# Designing a Minibinder Against an Archaeal CbiX Protein

Let's start with the chemical problem. The target is the cobalamin (vitamin B12) biosynthesis protein CbiX from Archaeoglobales, and the site is a small greasy patch with charge along its edge. L30, I32 and F33 offer nonpolar surface, with M1, I2 and G31 beside them, while R26, K29 and K58 bring positive charge. A binder has to cover the first group without mishandling the second.

Target sequence: MIGLIILGHGSNLPDYRKVVEMHRERLEKLGIFEEVRTAYVIEEPKLTDVLRDMRSKKVLVVPLFIAYGEHLREIEKALSEFGDKVVICDPIGESELVTYAILISALRRINVLSFE

Our binder is a 70-residue minibinder that meets this site with two helices. On helix 1, L14 and L15 pack on the target's L30, F18 packs on R26, K29 and L30, and E22 forms a salt bridge with R26. On helix 2, F51 packs on L30, R55 on G31, V58 on I32, I59 on M1 and I32, and M62 on I32 and F33. D66 packs on I2 and forms a salt bridge with K58.

Starting binder sequence: DKSFEKLMKLLGRLLFYFFKMEVLEELAEKESSDSKRKSYEKKYEKAKVKFIKIRPKVIKLMNEIDEANQ

Predicted starting complex, target first:
Amino acid sequence: MIGLIILGHGSNLPDYRKVVEMHRERLEKLGIFEEVRTAYVIEEPKLTDVLRDMRSKKVLVVPLFIAYGEHLREIEKALSEFGDKVVICDPIGESELVTYAILISALRRINVLSFE
Amino acid sequence: DKSFEKLMKLLGRLLFYFFKMEVLEELAEKESSDSKRKSYEKKYEKAKVKFIKIRPKVIKLMNEIDEANQ
Repeated sequence: MIGLIILGHGSNLPDYRKVVEMHRERLEKLGIFEEVRTAYVIEEPKLTDVLRDMRSKKVLVVPLFIAYGEHLREIEKALSEFGDKVVICDPIGESELVTYAILISALRRINVLSFE
Repeated sequence: DKSFEKLMKLLGRLLFYFFKMEVLEELAEKESSDSKRKSYEKKYEKAKVKFIKIRPKVIKLMNEIDEANQ
């Protein structure tokens, strides 16, 4: 069965981790992955440490970023020791589903303003 | 790829019922009318039956695609 890591960039703001953890819990509840963990680029827990701790035979890493930017090579290098066990996915910012989330978020705000 | 397309279709159905369950649970928690609350709970259970039936099919197909891509 397949494991999943949500790879966040990281932030000093405590609410950042709460939002990432909210997504982890939601995906764990969905129940299609063996393990659902979080890791961060600039803070603990780090991606490689989480990977060493996971029991899954195959792990997908989903970057919770707009785009890779300059981090792609660093991430690929960090994952090299894990061979075929780990697949890095495209950052979620490139997904059409993010475009739809932006649209829905904006439309909900218009509706709230019109309540009054 | 036909296998990936099949997975996306099944996942779409799974996520629909997953989301429906979440919304119905929230509506039931907020509802003060016993009659309306029971109605939401019945709809939740119907959605759950569908979710539980679809989920193992998604897991199986995910594993099959992973094995084929080795």

Every structure and every outcome here is computed; nobody has tested any of it at the bench. Each mutant is compared with the baseline, the strongest design so far by prediction.

1. The first mutant carries E22D. In the baseline, binder E22 makes a salt bridge with target R26, and the change keeps the negative charge but shortens the side chain. Incorporating E22D is predicted not to alter affinity noticeably, so the baseline stays. D22 has no steady contact with the target. The shorter reach probably costs the salt bridge, yet the prediction hardly registers the loss.

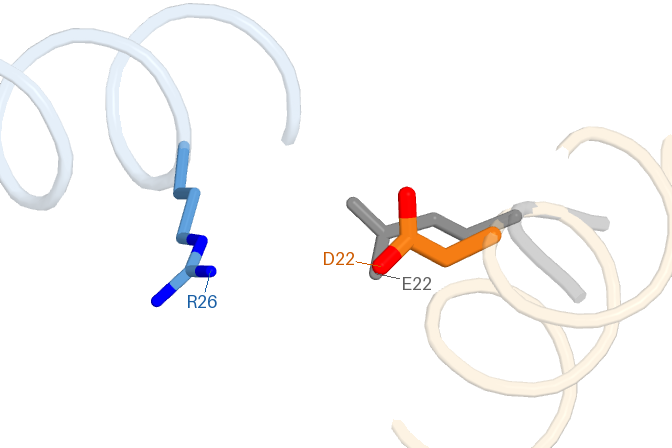
Close-up of E22D, with the old side chain in gray, the new one in orange and the target's R26 in blue. These views use one predicted model apiece and draw its polar contacts as dashes; some don't hold up in repeat predictions, and the text doesn't count them.

2. The next mutant combines L11Q, F18D and F51T. Binder L11 only grazes target I32, F18 packs on R26, K29 and L30, and F51 packs on L30. With these three changes, the binder is predicted to grip the target far worse, and the baseline is kept. The model doesn't settle on a binding pose, so there are no new contacts to read. All three changes replace nonpolar side chains with polar or charged ones, which plausibly suits L30 and I32 poorly, but we can't say which one matters most.

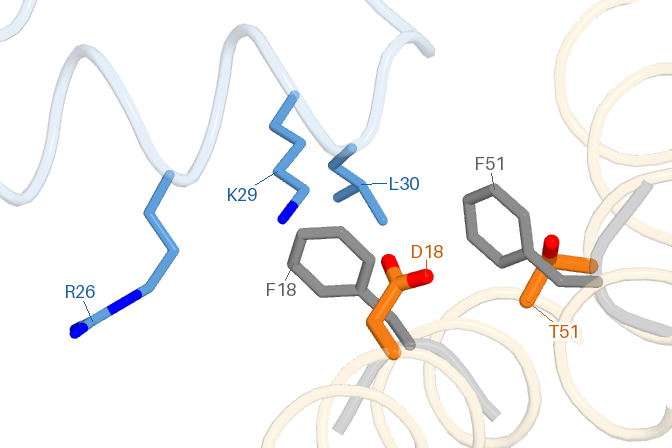
Close-up of F18D and F51T laid onto the earlier design's pose, with target residues R26, K29 and L30.

3. Now we move to helix 2 with R55M. Binder R55 packs on target G31, and methionine keeps a long side chain but drops the polar, charged end. With R55M, the predicted affinity of the binder for the target falls sharply, so R55 stays. No trustworthy pose comes out of the model. Perhaps a long side chain isn't enough here without a polar end.

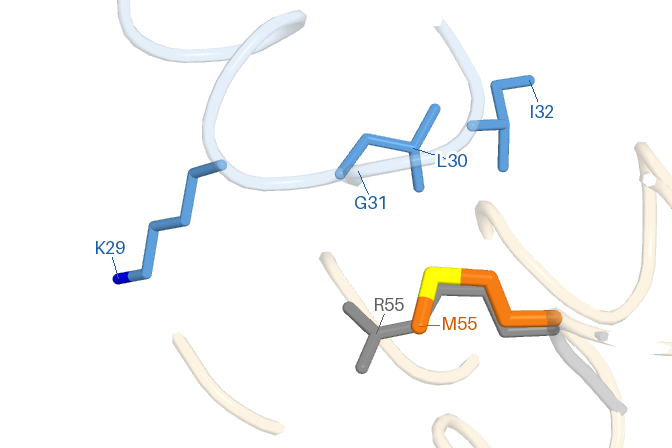
Close-up of R55M laid onto the earlier design's pose, with target residues K29, L30, G31 and I32.

4. Consider R55S, at the same position. Serine is polar, but much shorter than the arginine that packs on G31. Relative to the baseline, the predicted affinity of this binder is greatly lowered, and the change is dropped. Again the modelled complex is too uncertain to give contacts. A likely reading is that serine is too small to replace what arginine does.

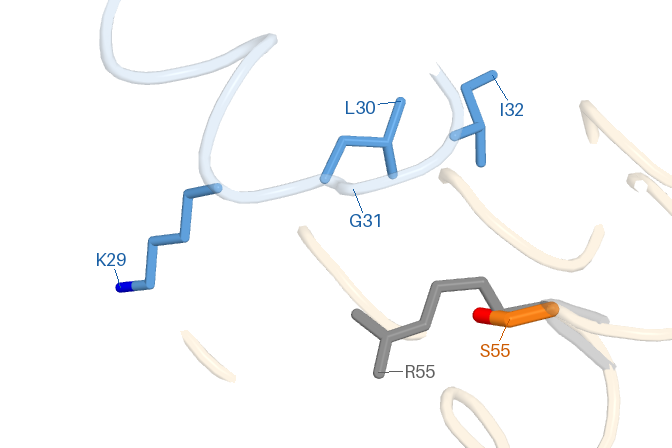
Close-up of R55S laid onto the earlier design's pose, with target residues K29, L30, G31 and I32.

5. Staying with R55, we try R55F, which replaces the side chain over G31 with a bulky aromatic ring. Basically, R55F pushes predicted binding steeply downward, and the baseline is unchanged. Once more there is no dependable pose. Phenylalanine has size but no polar end, so it may fail for the same reason as methionine.

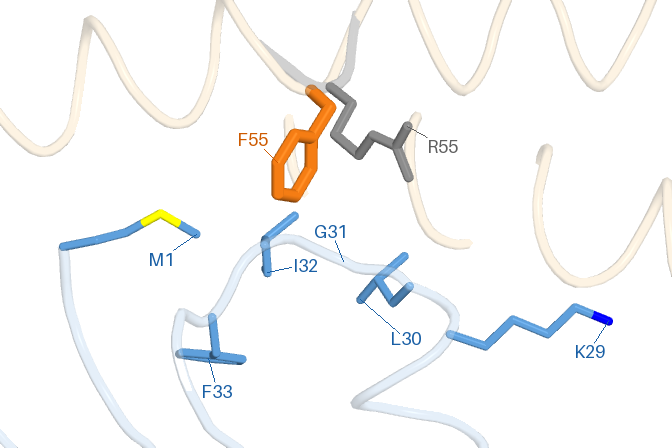
Close-up of R55F laid onto the earlier design's pose, with target residues M1, K29, L30, G31, I32 and F33.

6. One more at this position: R55Q. Glutamine gives up arginine's positive charge but remains fairly long and polar. Predicted binding to the target, given R55Q, stays about level, so the baseline carries on with arginine. The Q55 side chain makes a hydrogen bond to the backbone of target L30, in place of the packing on G31. Taken with the three previous mutants, this suggests that position 55 needs length and polarity together, more than it needs charge.

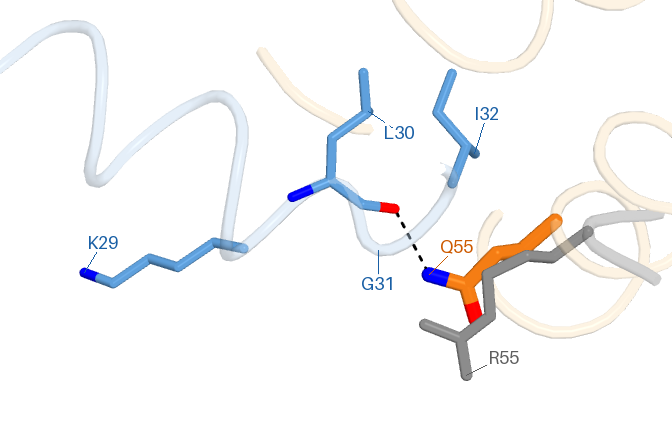
Close-up of R55Q, with target residues K29, L30, G31 and I32.

7. This mutant has E22P, F51V and N63T. Binder E22 holds the salt bridge with target R26, F51 packs on L30, and N63 lightly touches M1. Incorporating all three is predicted to leave affinity about where it was, and none is carried forward. P22, V51 and T63 all lack steady contacts, while R55 gains a side-chain hydrogen bond to the backbone of L30. That new bond may offset some of the losses, though the combination can't show which change costs what.

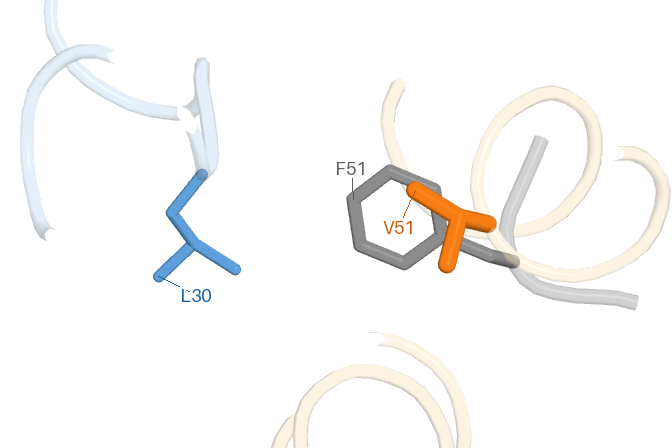
Close-up of F51V, with target residue L30.

8. Here we have I59D. Binder I59 packs on target M1 and I32, both nonpolar, and the change puts a negative charge in its place. With I59D, the binder is predicted to grip the target far worse, and I59 is retained. The model can't place this complex reliably. The simplest inference is that a charged side chain is a poor partner for such a greasy neighborhood.

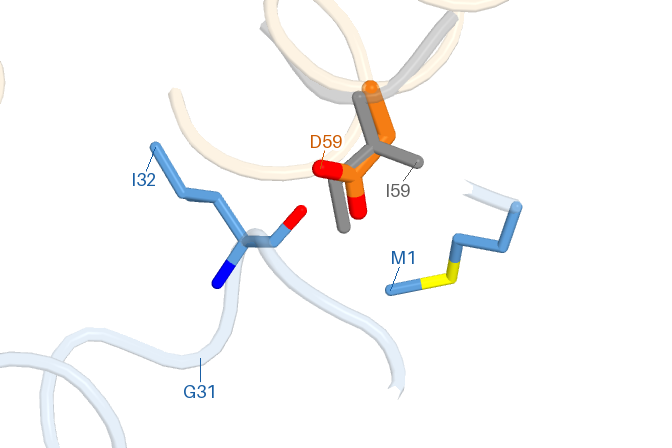
Close-up of I59D laid onto the earlier design's pose, with target residues M1, G31 and I32.

9. Back on helix 1, the change is F18V. Binder F18 packs on target R26, K29 and L30, and valine is nonpolar too, but smaller and without a ring. With F18V, the predicted affinity for the target falls, and the baseline keeps phenylalanine. The pose is too uncertain for contacts to be assigned. Since valine is still greasy, the likely loss is in size, aromatic character or both.

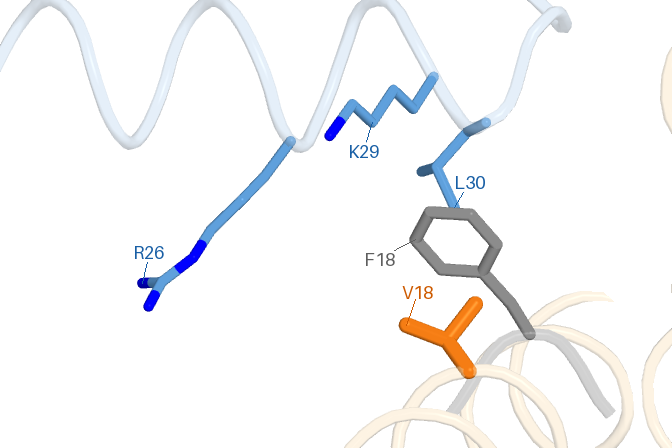
Close-up of F18V, with target residues R26, K29 and L30.

10. Consider F18Y, E25L and F51N together. Binder F18 packs on R26, K29 and L30, E25 just brushes K29, and F51 packs on L30. Relative to the baseline, the affinity of this mutant is predicted to be far lower, and all three changes are set aside. There is no reliable pose to inspect. Losing a negative charge near K29 and putting a polar side chain against L30 could both hurt, but the effects aren't separated.

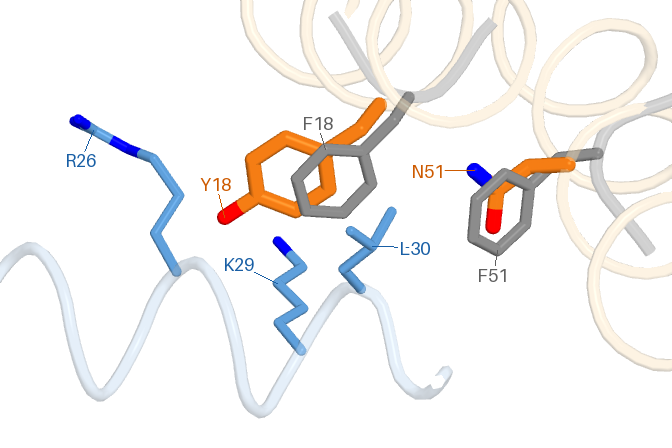
Close-up of F18Y and F51N laid onto the earlier design's pose, with target residues R26, K29 and L30.

11. The next mutant brings F19T, K48E and D66A. Binder F19 and K48 have no steady contact with the target, whereas D66 packs on I2 and makes a salt bridge with K58. Basically, this trio pushes predicted binding strongly upward, so all three changes are carried forward in a new baseline. T19 and E48 still touch nothing steadily, A66 only skims I2, the K58 salt bridge is gone, and F18 no longer packs on R26. The contacts don't explain the gain, and we can't assign it to any one change.

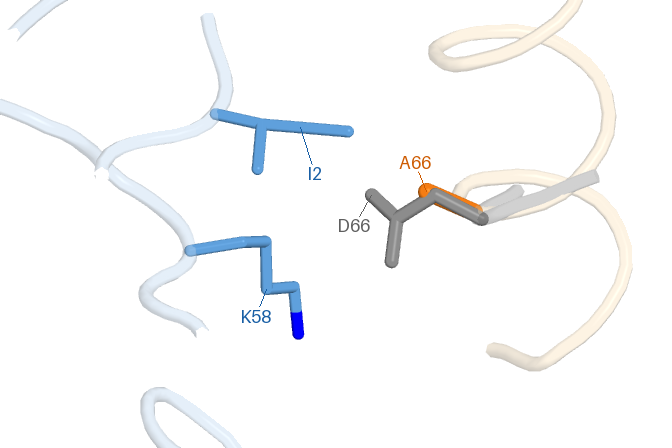
Close-up of D66A, with target residues I2 and K58.

12. On the new baseline, we test N63R. Binder N63 now packs on target M1, and arginine is longer and positively charged. Predicted binding, given N63R, stays roughly level, so N63 remains. R63 makes only light contact with M1. Position 63 seems tolerant, perhaps because this contact contributes little.

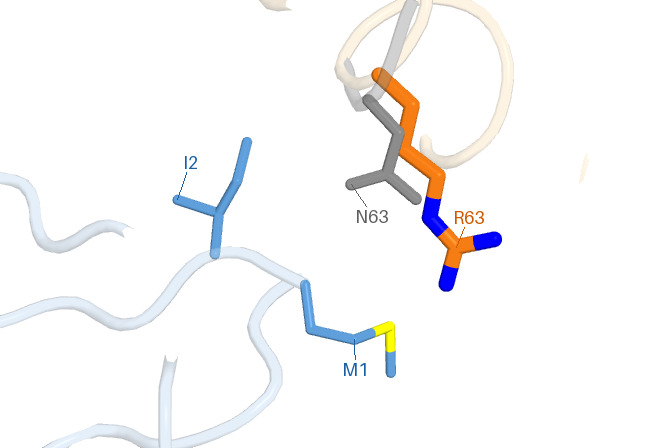
Close-up of N63R, with target residues M1 and I2.

13. We return to position 59 with I59Y. In this baseline, binder I59 packs on target I32, and tyrosine adds an aromatic ring and a hydroxyl. Incorporating I59Y is predicted to reduce affinity, and isoleucine stays. Yet Y59 packs on both M1 and I32, and F18 regains its contact with R26. The contact list would suggest a gain, so it doesn't account for this result; tyrosine's extra bulk or polarity may be the problem.

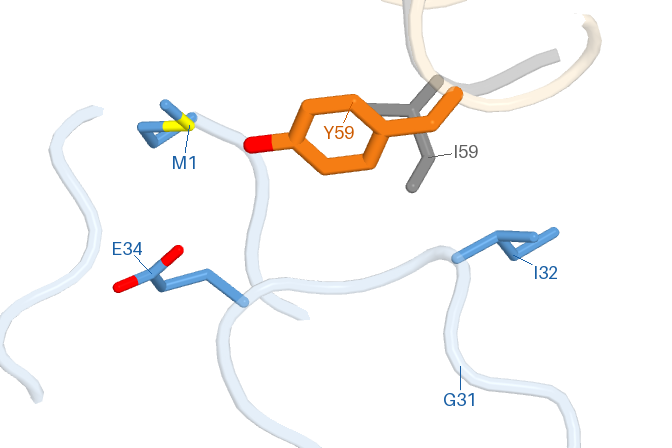
Close-up of I59Y, with target residues M1, G31, I32 and E34.

14. The change here is L15M. Binder L15 packs on target L30, and methionine is also nonpolar, with a more flexible side chain. With L15M, the binder is predicted to grip the target about the same, and the baseline keeps leucine. M15 packs on L30 just as L15 does. One greasy side chain seems to stand in for another.

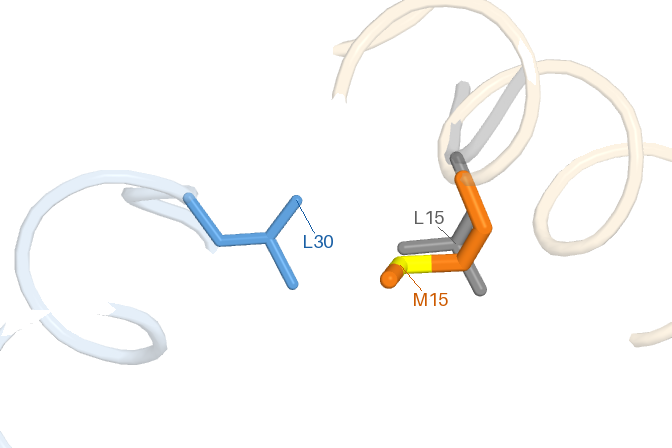
Close-up of L15M, with target residue L30.

15. This mutant combines F18L, E22N and N63Y. Binder F18 packs on K29 and L30, E22 holds its salt bridge with R26, and N63 packs on M1. With these changes, the predicted affinity drops by a wide margin, so none is kept. L18 still packs on K29 and L30, N22 hydrogen-bonds to K29 instead of pairing with R26, and Y63 packs on M1 and I2 with a hydrogen bond to the backbone of I2. Losing the aromatic ring at 18 or the charge at 22 may contribute, but the new contacts don't make the size of the drop obvious.

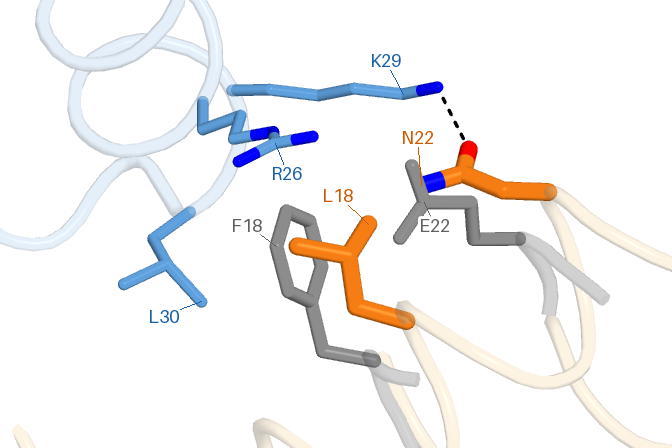
Close-up of F18L and E22N, with target residues R26, K29 and L30.

16. Consider L11E, which puts a negative charge where binder L11 lightly touches target I32. Relative to the baseline, the predicted affinity of this binder is lowered, and L11 is retained. E11 has no steady contact. L14 picks up packing on I32, while L15 loses its packing on L30. A charge at the edge of the nonpolar patch probably fits less well than leucine.

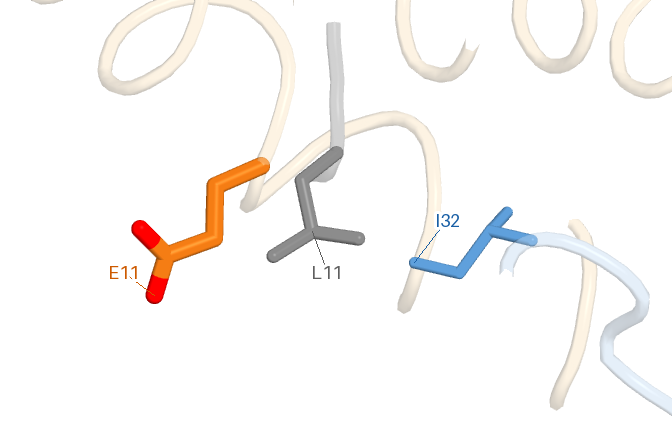
Close-up of L11E, with target residue I32.

17. Now for L14H. Binder L14 packs on target L30, and histidine replaces that nonpolar side chain with a polar ring. Basically, L14H pushes predicted binding downward, and the baseline stands. H14 makes a side-chain hydrogen bond to the backbone of L30, but the packing is lost. That bond apparently doesn't repay the loss of greasy contact.

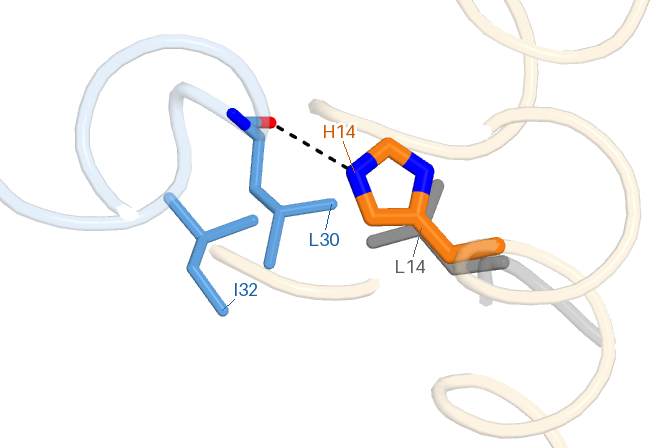
Close-up of L14H, with target residues L30 and I32.

18. The next mutant has K43R, P56V and N63K. Binder K43 and P56 make no steady contact with the target, while N63 packs on M1. Predicted binding, given these changes, drops, and the baseline goes on without them. R43 and V56 remain out of contact, and K63 still packs on M1. The contacts give no reason for the decline, and the three effects stay tangled.

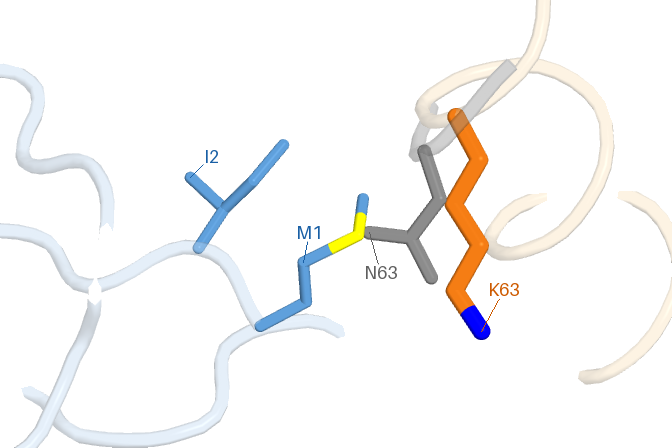
Close-up of N63K, with target residues M1 and I2.

19. Finally, L15W. Binder L15 packs on target L30, and tryptophan offers a much larger aromatic surface. Incorporating L15W is predicted to boost affinity, so the change is carried forward and becomes part of the baseline. W15 packs on both R26 and L30, and F18 packs on R26 again. A broad aromatic side chain can cover a leucine and also sit well against a positively charged arginine, which plausibly explains the gain.

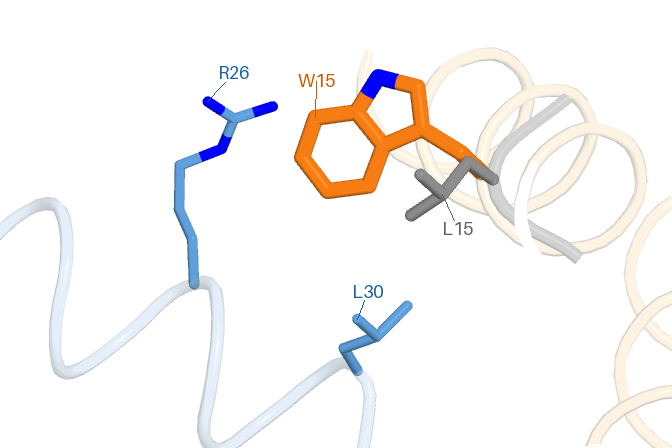
Close-up of L15W, with target residues R26 and L30.

That last mutant is the strongest design overall by prediction, ranked far above the starting binder. It carries F19T, K48E, D66A and L15W.

Final binder sequence: DKSFEKLMKLLGRLWFYFTKMEVLEELAEKESSDSKRKSYEKKYEKAEVKFIKIRPKVIKLMNEIAEANQ

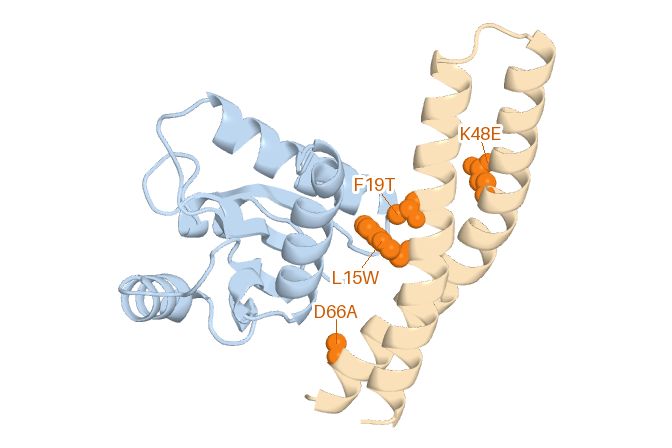
The whole final complex, with the target in pale blue, the binder in pale orange and the side chains that differ from the start shown as orange spheres.

So what does this target want from a binder? The predictions favor a nonpolar helix 1 face over L30, with leucine at 14 and a large aromatic at 15, where tryptophan outdoes leucine and methionine merely matches it. At 18 they favor phenylalanine: valine alone weakens predicted binding, while aspartate, tyrosine and leucine appear only in poor combinations. Position 11 is better left as leucine than made glutamate.

On helix 2, position 55 calls for a side chain both long and polar, either arginine or glutamine. Position 59 wants isoleucine over I32, and neither aspartate nor tyrosine replaces it well. V58 and M62 also cover the I32 side of the patch, but they were never varied, so their importance is only inferred from contacts.

Other positions look more forgiving. The salt bridge from E22 to R26 seems dispensable on its own, since E22D costs little, and N63 tolerates arginine. F51 is less clear: valine appears in a combination that holds level, threonine and asparagine in ones that fail badly. The gain that came with losing D66 and its salt bridge belongs to three changes together, so it is no general case against salt bridges.

The main thing to avoid, on these predictions, is putting charged or polar groups against L30 and I32. The other lesson is to be wary of counting contacts, because I59Y adds some and is still expected to bind less well.